# A nanobody for a bacterial EfeO-type cupredoxin-like domain

The target is an EfeO-type cupredoxin-like domain-containing protein from bacteria.

Target sequence: MRRLLLGAAVAAALLAACGGEEAPPAVGTPVTSATIRALPGLRFDQRQLTVAAGQAITVVLDNQEQGVPHNFTVWRDRTMQERIAGSDDCTGPCQEAVVVPPLPAGRYYFNCTIHPAEMRGDYIVR

Starting nanobody: QVQLQESGGGLVQAGGSLRLSCAASGSGFSIIAAGWYRQAPGKQREFVAISQGDFIKYAGSVKGRFTISRDNAKNTVYLQMNSLEPEDTAVYYCNVWIGIDKYWGQGTQVTVSA

A model of the two together, with the target as the first chain:
């Protein structure tokens, strides 16, 4: 014999604010060159690059992950059957440049081929 | 076919300067981008500089000391190296992009004595 006090369900305070917000897509001017960083923990610093259609794009991989090899590779899509361009591997700290050929507007895919599950993103051409 | 010929390497004392050249033989093509890499004995090849249009990037270790440039009329890429340090000792390789194809030079030795 004792009544249990119902605790207030504060679960509704769970962050309806900015919690579910994805990073916005790149809405600005497409770039003609980019630097993408490989960071400790098998991560790129960007999950999307937005680049200009119809011109060559220089991407510099800046591998800041000491002792870990990475590359930057662009594919037609996530099946990874059609490779478009890629950097050589380098073991951090290091930098590698790659020139991606002119592409028609569309959604492409990038990854590190050594760590494809962890390091990937969209290569948006417009 | 396109062949790259590097020149301008040599022995120099620390604090000195060298200018490397990389001439692409042939005609009827345009170099889209050009770069320099280097490799010291027992080390992996490392990026030095790249130029594509107005975009230029340097490795942090050479920024402010090295300058990449191009003479498109001569299909020639240059690397001006100032304030050289013993750590700059390496074989220097140029590369160029023509279309989507990348071409490498044979390399030129740079040796910087203390």
């Amino acid at each position: 014999m004792r009544r249990l006090l119902l605790g207030a369900a504060v679960a509704a305070a769970l962050l309806a604010a900015c919690g579910g917000e994805e990073a916005p897509p790149a809405v600005g001017t497409p770039v003609t060159s980019a630097t993408i960083r490989a960071l400790p923990g098998l991560r790129f610093d960007q999950r999307q690059l937005t680049v200009a259609a119809g011109q060559a794009i220089t991407v510099v991989l800046d591998n800041q992950e000491q002792g870990v090899p990475h590359n930057f590779t662009v594919w037609r899509d996530r099946t990874m059957q059609e490779r478009i361009a890629g950097s050589d591997d380098c073991t951090g700290p290091c930098q590698e440049a790659v020139v991606v050929p002119p592409l028609p507007a569309g959604r492409y895919y990038f990854n590190c081929t050594i760590h494809p599950a962890e390091m990937r993103g969209d290569y948006i051409v417009r | 076919q396109v062949q790259l010929q590097e020149s301008g390497g040599g022995l120099v004392q620390a604090g000195g300067s060298l200018r490397l050249s990389c001439a692409a033989s042939g005609s009827g093509f345009s170099i889209i981008a050009a770069g320099w890499y280097r490799q010291a004995p027992g080390k992996q090849r490392e990026f030095v500089a790249i130029s594509q249009g107005d975009f230029i990037k340097y490795a942090g270790s050479v920024k402010g000391r090295f300058t990449i440039s191009r003479d498109n009329a001569k299909n020639t890429v240059y690397l001006q190296m100032n304030s050289l340090e013993p750590e700059d000792t390496a074989v220097y390789y140029c590369n160029v992009w023509i279309g989507i194809d990348k071409y490498w030079g044979q390399g030129t030795q740079v040796t910087v004595s203390a």

No measured affinities support what follows: the structures and the verdicts on binding are all computed predictions.

## The second binding loop: positions 55, 57 and 58

Round 1 makes two changes to the starting nanobody, F55L and Y58W. Residues are numbered straight along each chain, not by an antibody scheme. Both positions lie in the second binding loop (CDR2). The binder's Phe55 rests against Ser33, Thr58 and Val60 of the target, while its Tyr58 only grazes the target's Gln95. For this binder, the pair is predicted to hinder binding, so the starting design remains the baseline. Leu55 still meets Ser33 and Thr58 but loses Val60, and Trp58 does no more than Tyr58 did. Nearby, the binder's Gln52 shifts its contact from Thr58 to Ala56. Losing the aromatic ring at 55 may be part of the cost, but the two changes cannot be separated.

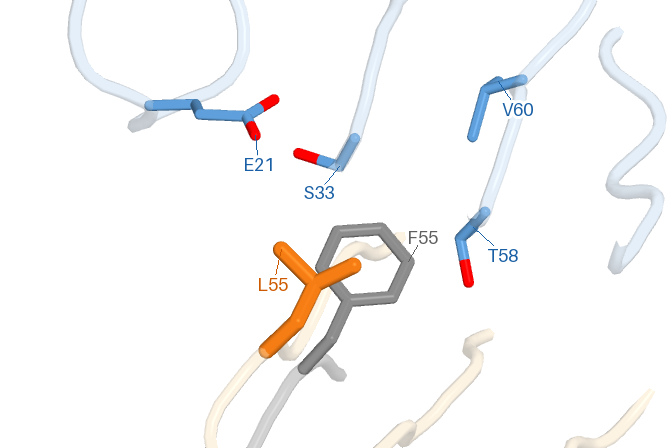
F55L in close-up, with the old side chain in gray, the new one in orange and target residues including Ser33, Thr58 and Val60 in blue. Dashes in these pictures mark polar contacts in a single prediction; the discussion ignores those that don't recur across predictions.

Round 2 returns to the baseline and makes one change, F55Y, at the same Phe55 with its contacts to Ser33, Thr58 and Val60. Predicted change in binding for F55Y: none to speak of, and the baseline stays as it was. Tyr55 touches Ser33 and Thr58 but, like Leu55, not Val60. Tyrosine keeps an aromatic ring, which may be why it costs less than the pair in round 1; its added hydroxyl finds no partner in the model.

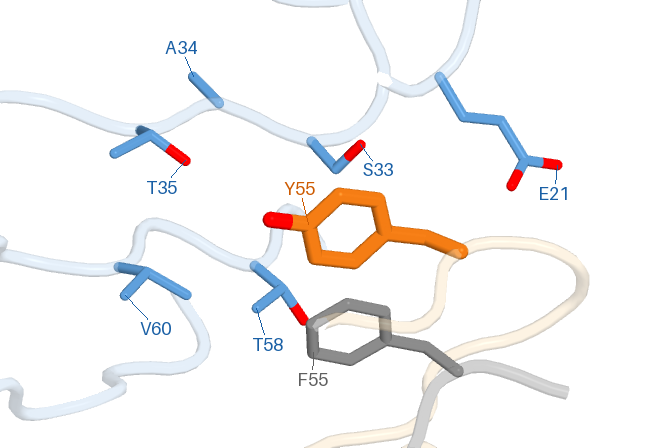
F55Y in close-up, beside the target's Ser33, Thr58 and Val60.

Round 3 pairs K57Y, in the second loop, with I100T, in the third (CDR3). In the baseline, the binder's Lys57 touches only the target's Val60, and its Ile100 sits against Pro101. With K57Y and I100T, this binder is predicted to grip the target better, and both changes join the baseline. Tyr57 now lies against Thr35 and Val60 and hydrogen-bonds to Asp62; Thr100 keeps the contact with Pro101. The binder's Trp97 also gains Ala97 of the target, although Tyr37 gives up a hydrogen bond to that residue's backbone and Ile50 loses its contacts with Thr58 and Ala97. The likely gain is tyrosine's mix of ring and hydroxyl, which suits a surface that is part greasy and part polar, but I100T is not tested alone.

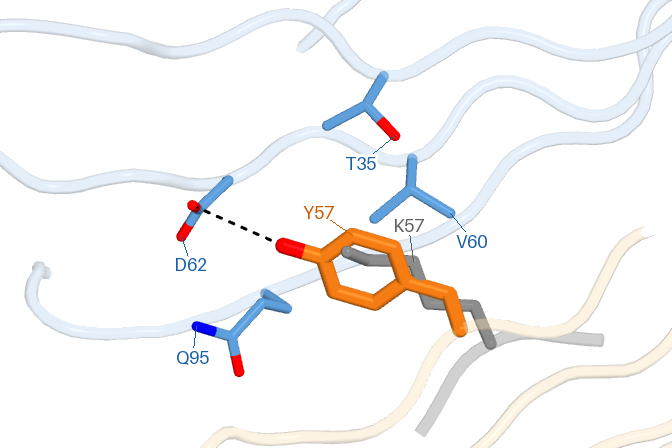
K57Y in close-up, beside the target's Thr35, Val60, Asp62 and Gln95.

## The third binding loop: positions 97 and 102

Round 4 changes W97F. The baseline's Trp97, in the third loop, rests on Ala97 and Val99 of the target. For this binder, W97F is predicted to help binding, and Phe97 enters the baseline. The new side chain touches Ala97, Val98 and Val99, and the binder's Ile32, in the first loop, now reaches Val99 too. Phenylalanine is smaller than tryptophan but still aromatic, so it probably fits more closely against this run of small, greasy residues.

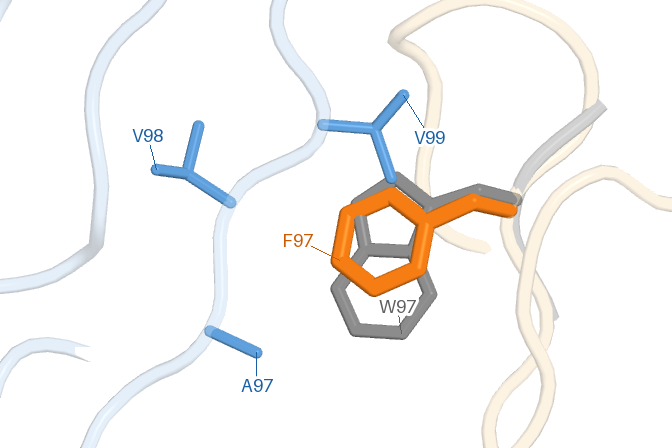
W97F in close-up, beside the target's Ala97, Val98 and Val99.

Round 5 changes K102Y, near the end of the third loop, where the baseline's Lys102 forms a salt bridge with the target's Asp88. Predicted change in binding for K102Y: a decrease, and a large one, so Lys102 stays. The model does not place Tyr102 reliably, so its contacts cannot be read. The simplest inference is that a neutral tyrosine cannot replace a positive charge facing an acidic residue.

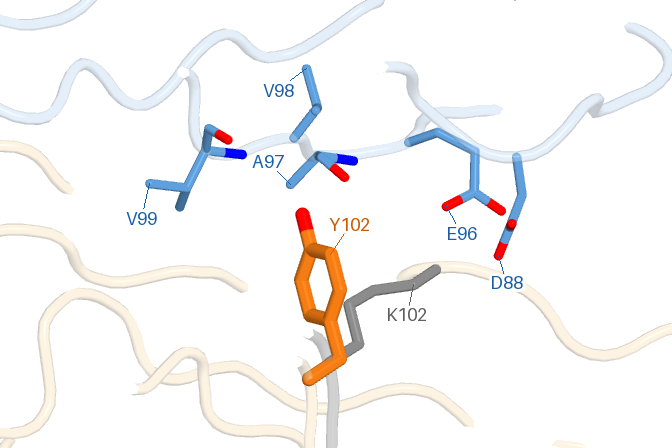
K102Y laid onto the earlier design's pose, beside target residues including Asp88 and Glu96.

## The second loop's polar contacts: position 52 and its surroundings

Round 6 combines Q52L with G99D. The baseline's Gln52, in the second loop, hydrogen-bonds to the backbone of the target's Ala56 and Thr58 and to the side chain of Thr58, which it also touches. Gly99, in the third loop, just brushes Val99. With Q52L and G99D, this binder is predicted to grip the target far worse, and the baseline is unchanged. Leu52 keeps only the contact with Thr58, and Asp99 still just brushes Val99. Elsewhere, Tyr57 loses its hydrogen bond to Asp62, Phe97 loses Ala97 and Ile32 loses Val99, while Gln44 gains a hydrogen bond to the backbone of Thr91. Leucine has no polar group to replace glutamine's hydrogen bonds, though G99D may share the blame.

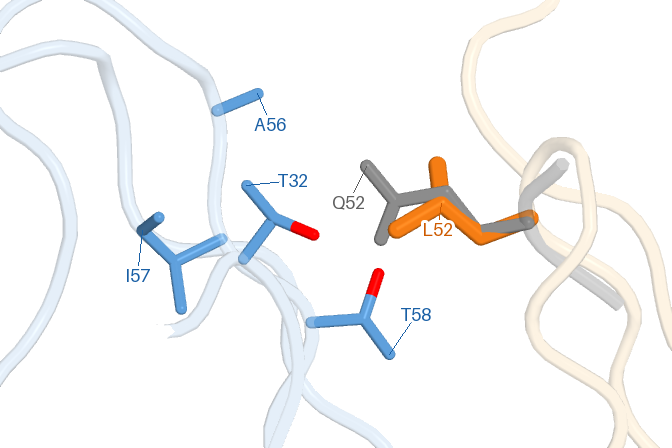
Q52L in close-up, beside the target's Thr32, Ala56, Ile57 and Thr58.

Round 7 combines Q52T with F97V, starting from the same Gln52 hydrogen bonds and from Phe97 against Ala97, Val98 and Val99. For this binder, the pair is predicted to hinder binding badly, and neither change is kept. Thr52 retains only the hydrogen bond to the side chain of Thr58, and Val97 touches only Val99. The binder's Phe47 and Ile50 pick up Ala97, but Ile32 loses Val99, Tyr37 loses its hydrogen bond to Glu96 and Tyr57 loses Thr35. Both new side chains are smaller than the old ones and probably reach too little, with no way to divide the loss between them.

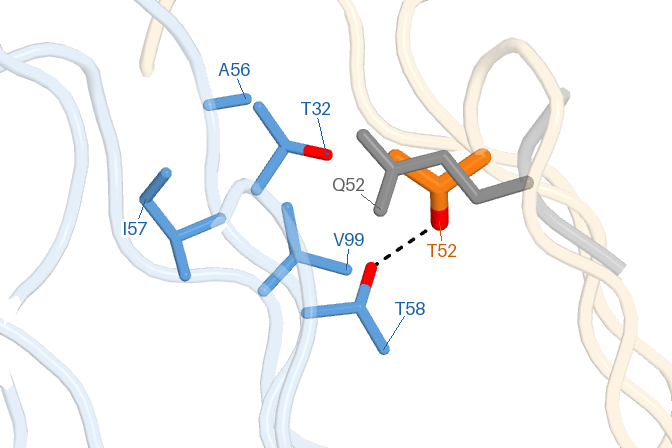
Q52T in close-up, beside target residues including Ala56, Thr58 and Val99.

Round 8 combines Q52W with A59G. Gln52 has the hydrogen bonds already described, and Ala59, at the edge of the second loop, only skims the target's Gln95. Predicted change in binding for Q52W with A59G: a large decrease, leaving the baseline in place. Trp52 lies against Ser33 and Thr58 but makes none of Gln52's hydrogen bonds, and Gly59 skims Gln95 as before. Phe55 loses Val60, while Arg45 gains a salt bridge with Glu96. Here, added bulk and an aromatic ring do not seem to make up for the lost polar contacts.

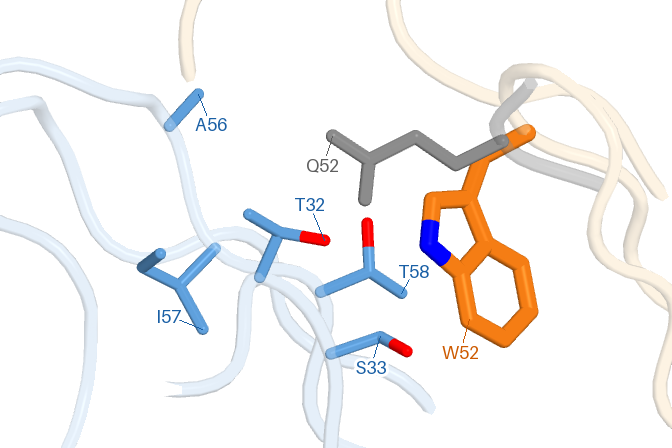
Q52W in close-up, beside the target's Ser33, Ala56 and Thr58.

Round 9 changes Y57R alone. The baseline's Tyr57 touches Thr35, Val60 and Asp62 and hydrogen-bonds to Asp62. With Y57R, this binder is predicted to grip the target much worse, so Tyr57 stays. Arg57 only grazes Thr35 and Val60 and makes no contact with Asp62, while Tyr37 gains a hydrogen bond to the backbone of Ala97. Arginine's charge might be expected to suit Asp62, but in the model it does not engage, and the tyrosine's contacts are lost.

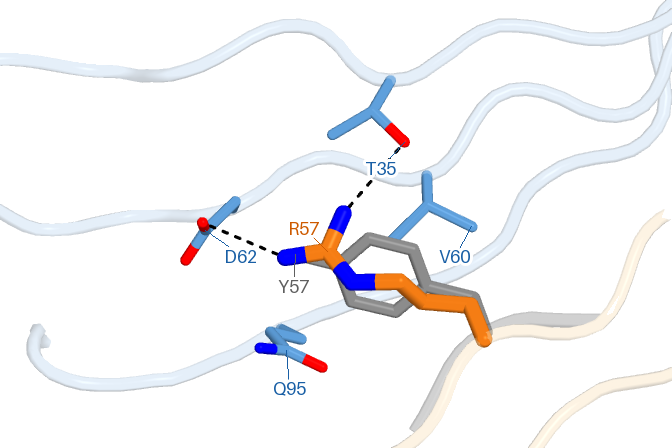
Y57R in close-up, beside the target's Thr35, Val60, Asp62 and Gln95.

Round 10 combines Q52R with I56T. Gln52 again starts with its hydrogen bonds to Ala56 and Thr58, while Ile56, also in the second loop, has no steady contact with the target. For this binder, the pair is predicted to help binding, and both changes enter the baseline. Arg52 hydrogen-bonds to the backbone of Thr32 and Ala56 and to the side chain of Thr58, and also rests against Thr32. Thr56 still touches nothing steadily, and Ile32 gains Ala56. Arginine is longer than glutamine and rich in hydrogen-bonding groups, which probably lets it reach Thr32; the part played by I56T is unknown.

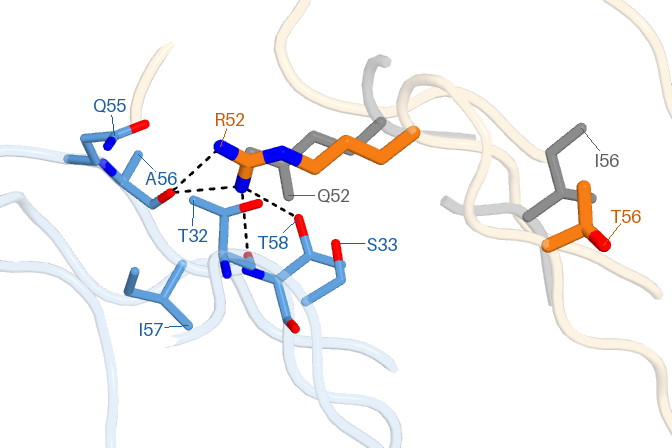
Q52R and I56T in close-up, beside target residues including Thr32, Ala56 and Thr58.

Round 11 combines I50D with A59Q. The baseline's Ile50, in the second loop, lightly meets Thr58, Val60 and Ala97, and Ala59 skims Gln95. Predicted change in binding for I50D with A59Q: a large decrease, and the baseline holds. Neither new side chain is placed reliably, so the contacts do not explain the result. One plausible cost is putting a charged aspartate where a greasy isoleucine faced Val60 and Ala97.

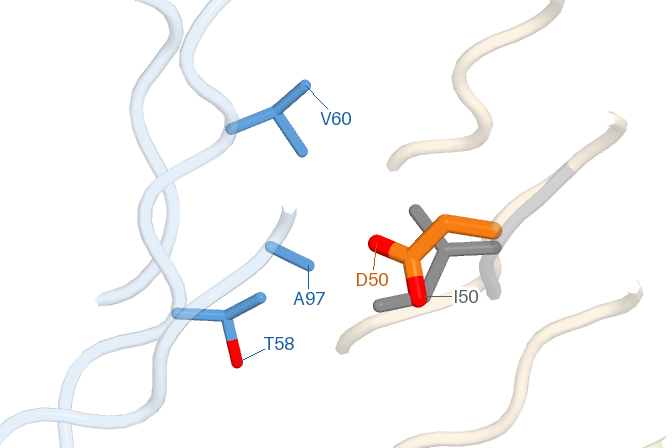
I50D laid onto the earlier design's pose, beside the target's Thr58, Val60 and Ala97.

## Both loops together: positions 97, 52, 55 and 57

Round 12 changes F97L alone, at the Phe97 that covers Ala97, Val98 and Val99. With F97L, this binder is predicted to grip the target far worse, and Phe97 stays. Leu97 touches only Val99, and the whole binder shifts on the target. Ile32 loses Ala56 and Val99, and Tyr37 trades its hydrogen bond to Glu96 for one to the backbone of Ala97. Ala33 gains Val99 and Phe47 gains Glu96. Leucine is greasy too, so the missing aromatic ring is the likelier problem.

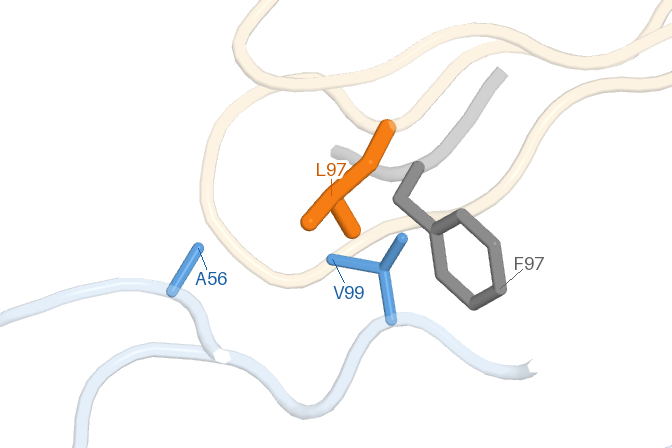
F97L in its new pose with the old binder laid over it, beside the target's Ala56 and Val99.

Round 13 combines R52E with F55L. Arg52 holds Thr32, Ala56 and Thr58 as described in round 10, and Phe55 now rests against Ser33 and Val60. For this binder, the pair is predicted to hinder binding severely, and the baseline does not move. Glu52 touches Thr58 but makes no hydrogen bonds, Leu55 meets Ser33 and Thr58, and Ile32 loses Ala56. Glutamate is shorter than arginine and oppositely charged, a likely reason for the lost hydrogen bonds, though F55L may add to the harm.

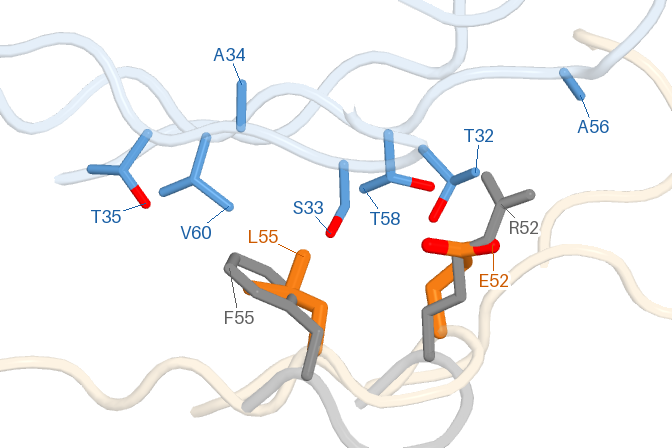
R52E and F55L in close-up, beside target residues including Thr32, Ser33, Ala56, Thr58 and Val60.

Round 14 combines Y57F with F97K. Tyr57 now touches Thr35, Val60, Asp62 and Gln95 and hydrogen-bonds to Asp62, while Phe97 covers Ala97, Val98 and Val99. Predicted change in binding for Y57F with F97K: a large decrease, so both original residues stay. Neither replacement has a dependable position in the model. Phenylalanine lacks the hydroxyl that tyrosine offers Asp62, and lysine brings a charge to a greasy patch; either could contribute.

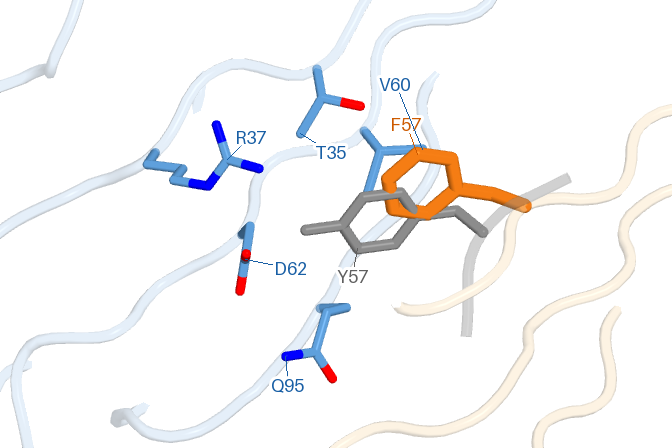
Y57F in close-up, beside target residues including Thr35, Val60, Asp62 and Gln95.

Round 15 changes A59V alone, at the Ala59 that skims Gln95. With A59V, this binder is predicted to grip the target about as well as before, and the baseline keeps Ala59. Val59 also just skims Gln95, while Tyr57 loses its contact with that residue. So light a contact probably leaves little to win or lose.

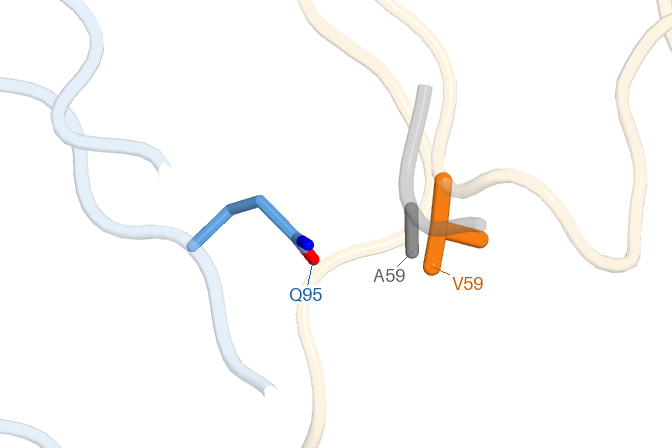
A59V in close-up, beside the target's Gln95.

Round 16 combines R52Y with Y57L, replacing the Arg52 that holds Thr32, Ala56 and Thr58 and the Tyr57 that hydrogen-bonds to Asp62. For this binder, the pair is predicted to hinder binding strongly, and the baseline is kept. Tyr52 hydrogen-bonds to Thr35 and touches Thr58 and Val60, while Leu57 keeps only Asp62 and Gln95, without a hydrogen bond. Ile50 gains Val60, but Ile32 loses Ala56, Phe55 loses Val60 and Tyr37 loses its hydrogen bond to Glu96. One new hydrogen bond probably cannot repay the several that are lost.

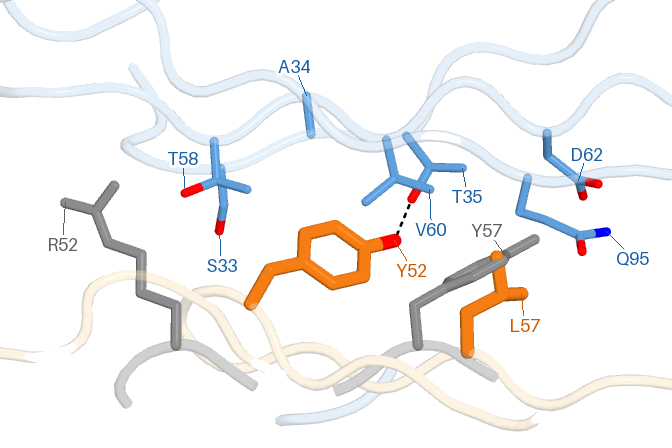
R52Y and Y57L in close-up, beside target residues including Thr35, Thr58, Val60 and Asp62.

Round 17 combines F55M with G99P. Phe55 rests against Ser33 and Val60, and Gly99 brushes Val99. Predicted change in binding for F55M with G99P: a large decrease, and neither change is carried forward. The model places neither new residue with confidence, so the contacts offer no explanation. Proline stiffens a backbone that glycine leaves flexible, which may disturb the third loop.

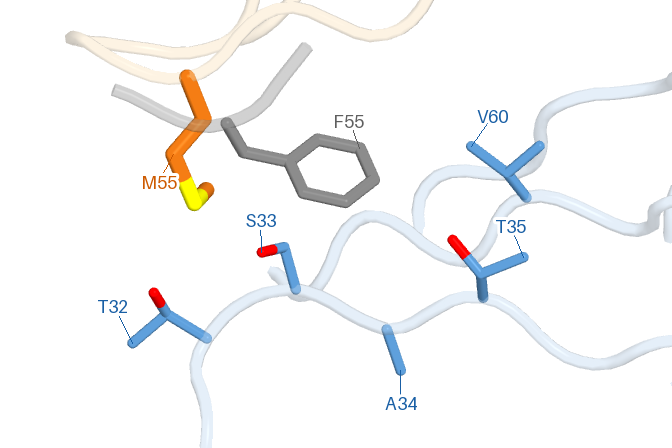
F55M in close-up, beside target residues including Thr32, Ser33 and Val60.

Round 18 combines I32L, in the first loop, with Y57W. Ile32 touches Ala56 and Val99, and Tyr57 has its four contacts and its hydrogen bond to Asp62. With I32L and Y57W, this binder is predicted to grip the target worse, and the baseline stands. Leu32 keeps Val99 but loses Ala56. Trp57 touches the same four residues as Tyr57, but its hydrogen bond goes to Thr35 instead of Asp62. Losing the Asp62 bond may matter, though I32L clouds the reading.

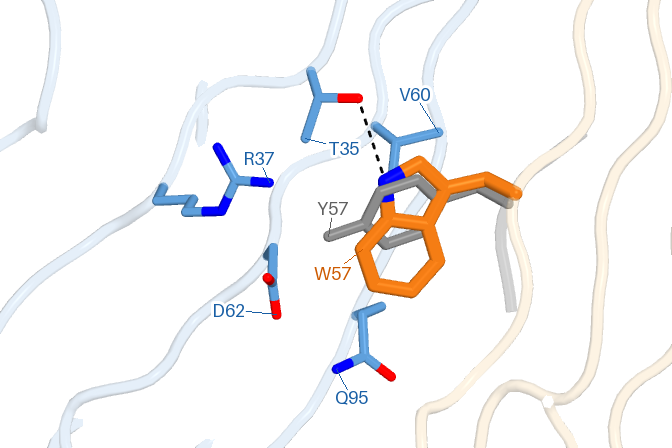
Y57W in close-up, beside target residues including Thr35, Val60, Asp62 and Gln95.

## The assembled interface

The best design overall is the baseline from round 10, carrying Q52R, I56T, K57Y, W97F and I100T. It is predicted to bind far better than the starting nanobody.

Final nanobody: QVQLQESGGGLVQAGGSLRLSCAASGSGFSIIAAGWYRQAPGKQREFVAISRGDFTYYAGSVKGRFTISRDNAKNTVYLQMNSLEPEDTAVYYCNVFIGTDKYWGQGTQVTVSA

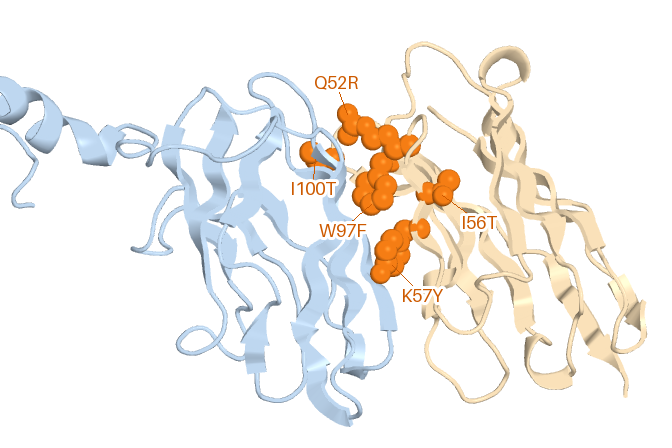
The whole final complex, with the target in pale blue, the binder in pale orange and the side chains that differ from the start as orange spheres.

## What this target wants from a binder

The predictions favor an aromatic side chain at position 97, against the target's Ala97, Val98 and Val99. Phenylalanine does better than tryptophan and far better than leucine, each tested alone; valine and lysine fail in pairs.

At position 57 they favor tyrosine, which combines a ring with a hydrogen bond to Asp62. Arginine alone is far worse, and phenylalanine, leucine and tryptophan all appear in losing pairs.

Position 52 calls for a long side chain that can hydrogen-bond around Thr32, Ala56 and Thr58. Arginine is the best found, though it arrives with I56T. Leucine, threonine, tryptophan, glutamate and tyrosine all lose, each alongside another change.

Position 102 should stay positively charged, facing Asp88 and Glu96. Position 55 seems to want an aromatic residue: tyrosine matches phenylalanine, while leucine and methionine lose, though only in pairs. Position 59 tolerates valine and offers little to gain.

New acidic residues deserve caution. G99D, I50D and R52E each belong to a pair predicted to be far worse, and the target already presents Asp62, Asp88 and Glu96 here. None was tried alone, so that remains a suspicion.